Researcher: What surface does this nanobody cover on its target, fructose PTS transporter subunit IIA from Bacillota?

Target: MNKEIFNEEHILFDTTSTTQDEAFKSIASFAFEKGYVSDKEEFYNGLKQREEEATTGFKDHIAIPHSKNKAVLKPGMFLVKFANDIPWNALDQKDVKVGFALTIPEEGATEHLKLLSLIARKLIDNQFREGILNENEPNKLAEIIDEISF

Starting binder: QVQLVESGGGLVQAGGSLRLACIASGRDFSDFAMAWFRQAPGKEREFVAAITWNGDKTYYGESVKGRFTISRDNAKNTVYLQMNRLKPEDTAVYFCAALIPFPPYAGRPELALFWGQGTQVTVSS

Modeller: It covers a helical face, including target Leu113, Leu116 and Ile124, and loops around Phe58 and Leu91, with basic residues nearby. The binder's CDR3 loop supplies most contacts. Numbering is sequential along each chain, not by an antibody scheme. All structures and binding changes here are computed, not measured.

Researcher: What do P103D and Y105F do in CDR3?

Modeller: The ranking is about level, so the baseline, our best design so far, stays. Binder Asp103 only grazes target Arg50, as the proline does, and gains no salt bridge. Binder Phe105 loses the tyrosine's faint contact with target Leu113.

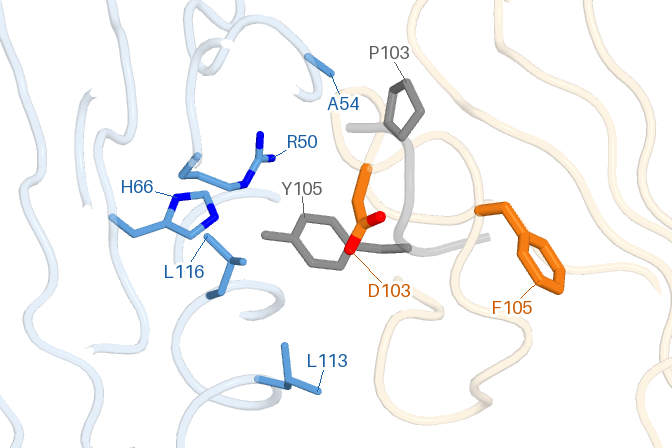
P103D and Y105F near target Arg50, Ala54 and Leu113, with old side chains gray, new ones orange and target residues blue. In every panel, a dashed line is a polar contact in that particular model; the discussion ignores those that don't recur across predictions.

Researcher: And Y105W with L113Y?

Modeller: Predicted binding is weaker. In the baseline, binder Leu113 lies against target Ser117 and Arg121. Larger rings may crowd the interface, but the variant cannot be placed reliably enough to tell.

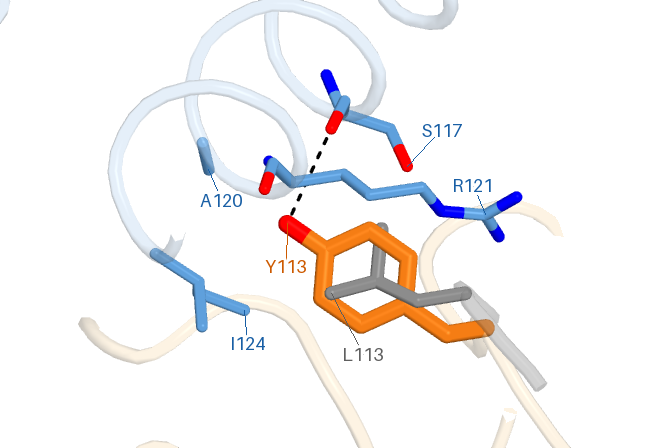
L113Y beside target Ser117, Ala120, Arg121 and Ile124.

Researcher: What about I100T and F102G?

Modeller: That step ranks worse. Binder Ile100 rests on target Leu116, Ser117 and Ala120, while binder Phe102 meets target Thr56, Phe58, Ile64 and Leu116. The new arrangement is uncertain, but threonine and glycine plausibly leave this largely hydrophobic patch poorly covered.

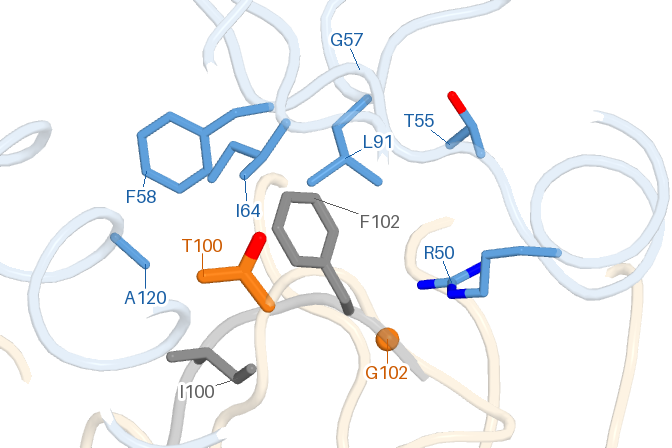
I100T and F102G with target Phe58, Ile64, Leu91 and Ala120.

Researcher: How do D31Y and A112V fare?

Modeller: They rank better, and both enter the baseline. Binder Asp31, in CDR1, gives up a salt bridge to target Lys59, but the tyrosine lies against target Phe58 and Lys59 and hydrogen-bonds to Asp60 and Arg129. A ring with a polar tip seems suited to this mixed surface. Binder Ser30 also gains a hydrogen bond to target Lys59, and binder Pro104 reaches target Ala54. Binder Val112 makes no lasting contact, so Tyr31 is the likelier contributor, though neither edit is isolated.

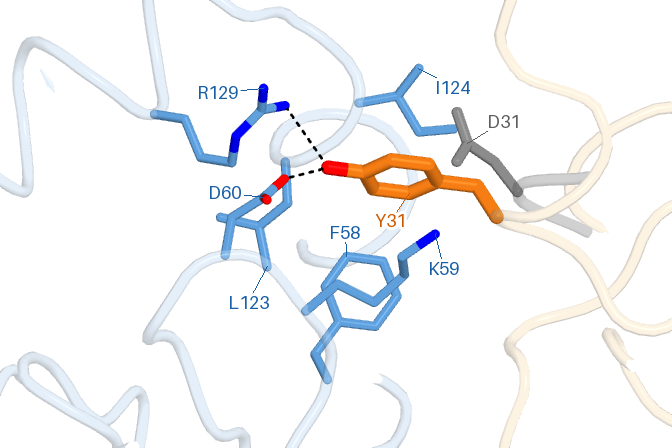
D31Y among target Phe58, Lys59, Asp60 and Arg129.

Researcher: From there, what happens with S30G and E110D?

Modeller: Predicted binding weakens, and the placement becomes uncertain. Glycine removes the hydroxyl of binder Ser30, a hydrogen-bond partner of target Lys59. Binder Glu110 lies along target Thr110 and Lys114, and aspartate keeps its charge with less reach. Either change could matter.

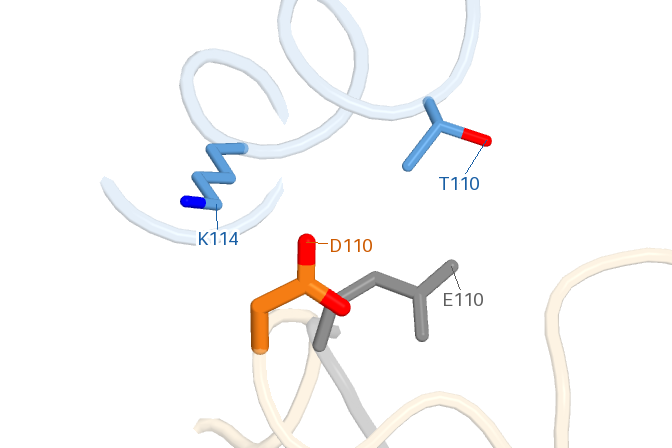
E110D beside target Thr110 and Lys114.

Researcher: Y105Q together with F114G?

Modeller: This ranks far worse. In the current baseline, binder Tyr105 hydrogen-bonds to target Arg50 and His66 and nestles against His66, Leu113 and Leu116. Binder Phe114 leans on target Arg121. Removing both rings probably costs much of that packing, although no dependable structure shows it.

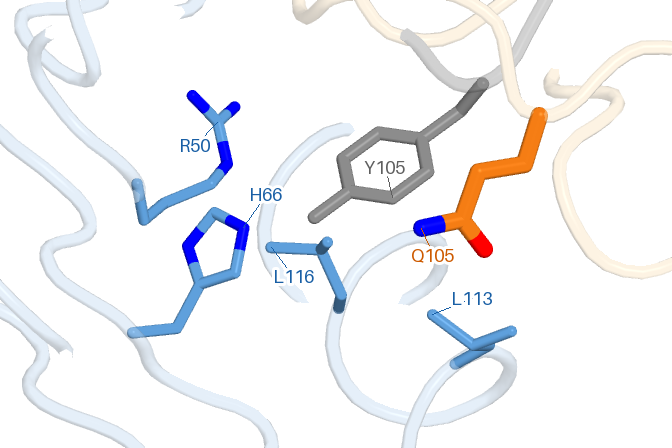
Y105Q with target Arg50, His66, Leu113 and Leu116.

Researcher: What about N54G with Y105R?

Modeller: Predicted binding is much weaker, with no trustworthy placement. Binder Asn54 has no stable target contact, which points toward the loss of Tyr105. Arginine would bring positive charge near target Arg50 and the leucines, though the glycine might also loosen CDR2.

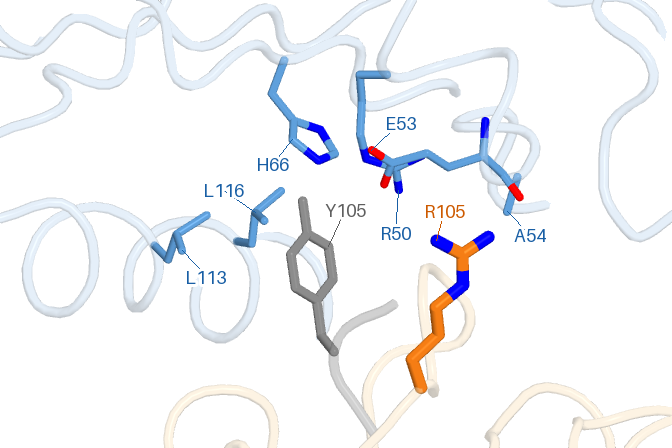
Y105R, overlaid on the earlier design's pose, near target Arg50, His66 and Leu116.

Researcher: And Y31D with P101V?

Modeller: The pair ranks worse. It removes the binder tyrosine that reaches target Asp60 and Arg129, along with a proline resting on target Phe58 and Leu91. The new contacts are unclear. The result fits a useful Tyr31, but losing proline's rigidity could also unsettle CDR3.

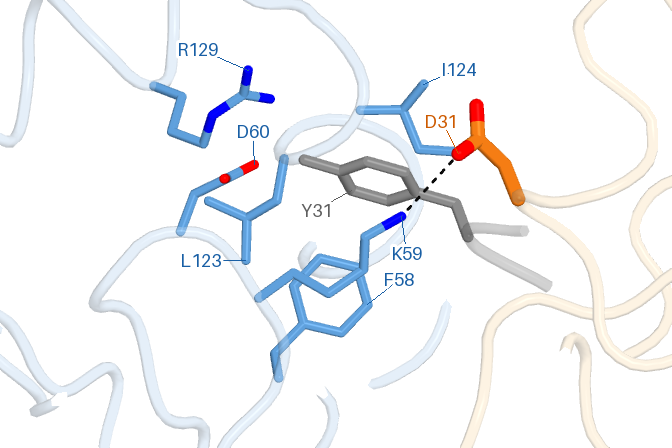
Y31D among target Phe58, Lys59, Asp60 and Arg129.

Researcher: What comes of D28W and P104W?

Modeller: The ranking hardly moves, and neither edit is kept. Binder Asp28 skims target Lys59 and binder Pro104 touches target Ala54, whereas neither tryptophan settles against the target. Elsewhere, binder Phe32 gains target Phe58, while binder Tyr31 loses that contact and its bond to target Asp60. Such shifts may cancel out.

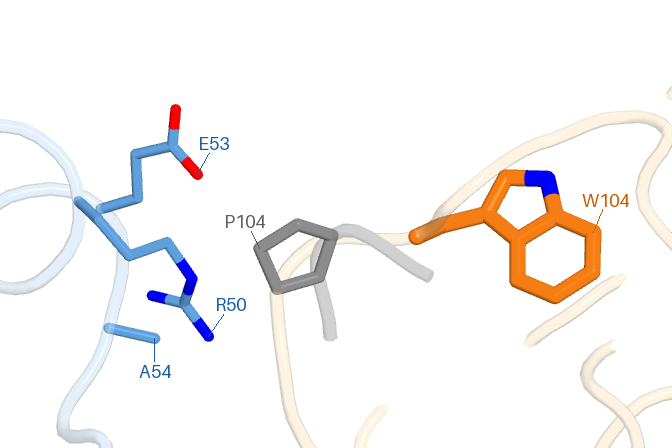
P104W near target Arg50, Glu53 and Ala54.

Researcher: How about E110S and F114W?

Modeller: That step ranks far worse. Serine lacks binder Glu110's length and negative charge beside target Lys114, and tryptophan may not fit where binder Phe114 meets target Arg121. Without a reliable complex, both explanations are tentative.

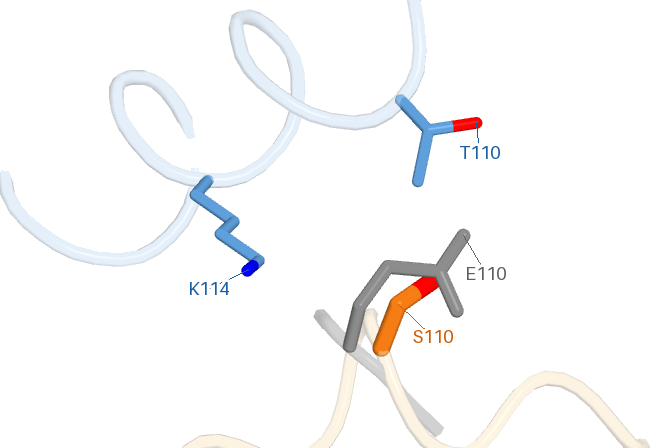
E110S beside target Thr110 and Lys114.

Researcher: What do R27Y and L113I give?

Modeller: Predicted binding is stronger, and both carry forward. Binder Tyr27 touches target Ile124 as the arginine does, but drops a positive charge that sits near target Arg129 in the starting design. Binder Ile113 keeps the contact with target Ser117 and rests against Arg121, where the leucine makes a backbone hydrogen bond. Less repulsion or better fit could explain the gain. Contacts also shift in CDR1: binder Phe32 takes over target Phe58 from binder Tyr31, which meets target Leu91 and Asp92, and the hydrogen bonds from binder Ser30 to target Lys59 and binder Tyr31 to target Asp60 disappear.

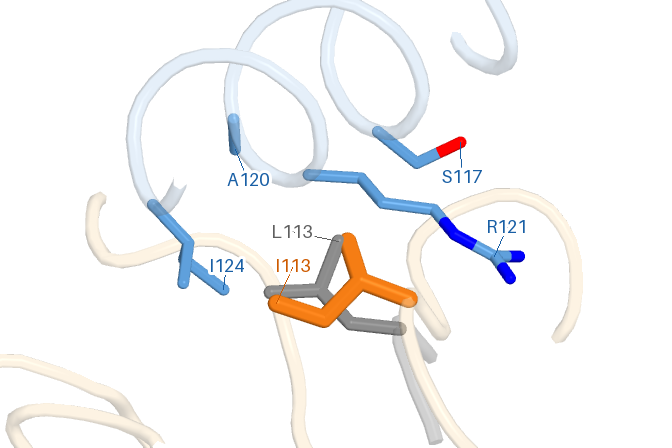
L113I beside target Ser117, Ala120, Arg121 and Ile124.

Researcher: And W53L with F102Y?

Modeller: They rank worse. Binder Leu53 retains the tryptophan's contact with target Leu91. Binder Tyr102, however, leaves the phenylalanine's site on target Thr55 through Phe58 and Ile64 for Arg50, His66 and Leu116, suggesting that the added hydroxyl fits poorly. Binder Pro101 also loses target Phe58, and binder Glu110 loses a backbone hydrogen bond to target Ser117.

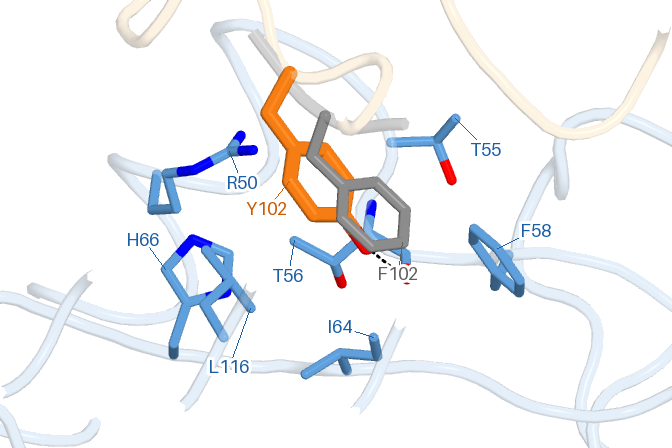
F102Y with target Arg50, Phe58, Ile64 and His66.

Researcher: What happens with E110A and F114K?

Modeller: Predicted binding is far weaker, and the geometry is unresolved. Alanine removes a negative charge near target Lys114, while lysine puts a positive one where binder Phe114 covers target Arg121 and Ile124. Both seem ill matched to this basic helix.

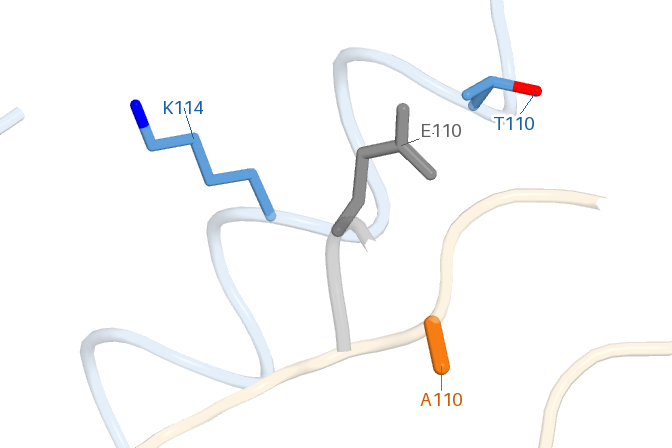
E110A, overlaid on the earlier design's pose, beside target Thr110 and Lys114.

Researcher: What if W53L is paired with R108E?

Modeller: It ranks worse. Binder Leu53 still meets target Leu91. Binder Arg108 brushes target Thr110 and Leu113, and the glutamate brushes only Thr110. These small differences explain little, although binder Phe102 also loses target Phe58. Since both steps with W53L rank worse, the larger side chain may matter.

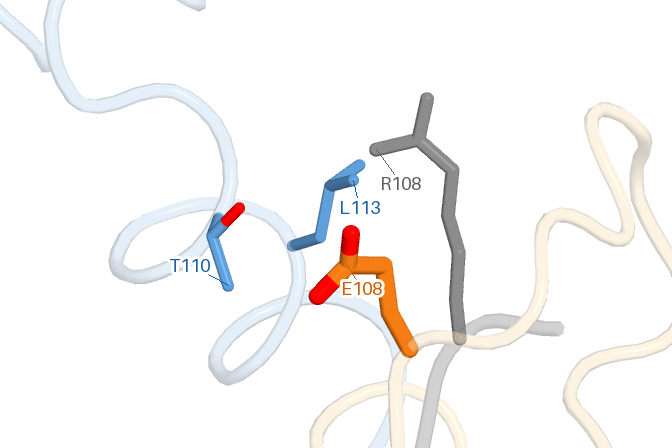
R108E near target Thr110 and Leu113.

Researcher: And T52S with L99I?

Modeller: This ranks better and becomes the baseline. Neither binder position holds a target contact before or after, so the effect is probably indirect, perhaps through loop shape. Binder Tyr31 trades target Leu91 and Asp92 for Phe58 and a hydrogen bond to Asp60. Target Lys59 gains a backbone hydrogen bond with binder Ser30 and loses a salt bridge with binder Asp28.

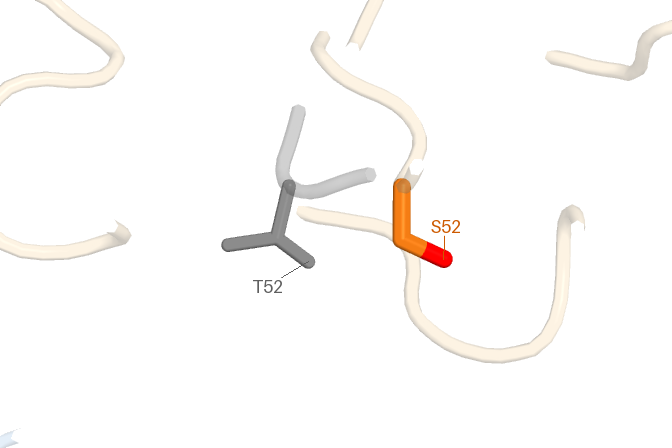
T52S, with no target residue close enough to draw.

Researcher: Which design is best overall?

Modeller: The one carrying R27Y, D31Y, T52S, L99I, A112V and L113I. It ranks far better than the start, with moderate confidence in its predicted interface.

Its sequence: QVQLVESGGGLVQAGGSLRLACIASGYDFSYFAMAWFRQAPGKEREFVAAISWNGDKTYYGESVKGRFTISRDNAKNTVYLQMNRLKPEDTAVYFCAAIIPFPPYAGRPELVIFWGQGTQVTVSS

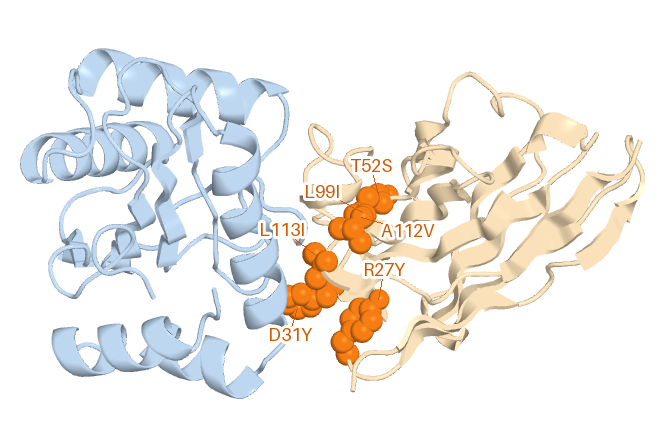
The final complex, target pale blue and binder pale orange, with side chains that differ from the start as orange spheres.

Researcher: So what does this target want from a binder?

Modeller: The predictions favor a hydrophobic CDR3 centre, with binder Ile100, Pro101 and Phe102 covering target Leu116, Phe58 and Ile64. They favor tyrosine where packing and hydrogen bonding meet: binder Tyr31 by target Phe58, Asp60 and Arg129, and binder Tyr105 by target Arg50 and His66, although phenylalanine at 105 is tolerated in the starting design. Along the target's basic helix, they favor binder Tyr27, Glu110, Ile113 and Phe114, and over target Leu91, binder Trp53.

They disfavor stripping rings from CDR3, enlarging those already there, shortening binder Glu110, or putting positive charge near the target's arginines. Because the edits come in pairs, each single-position preference remains an inference.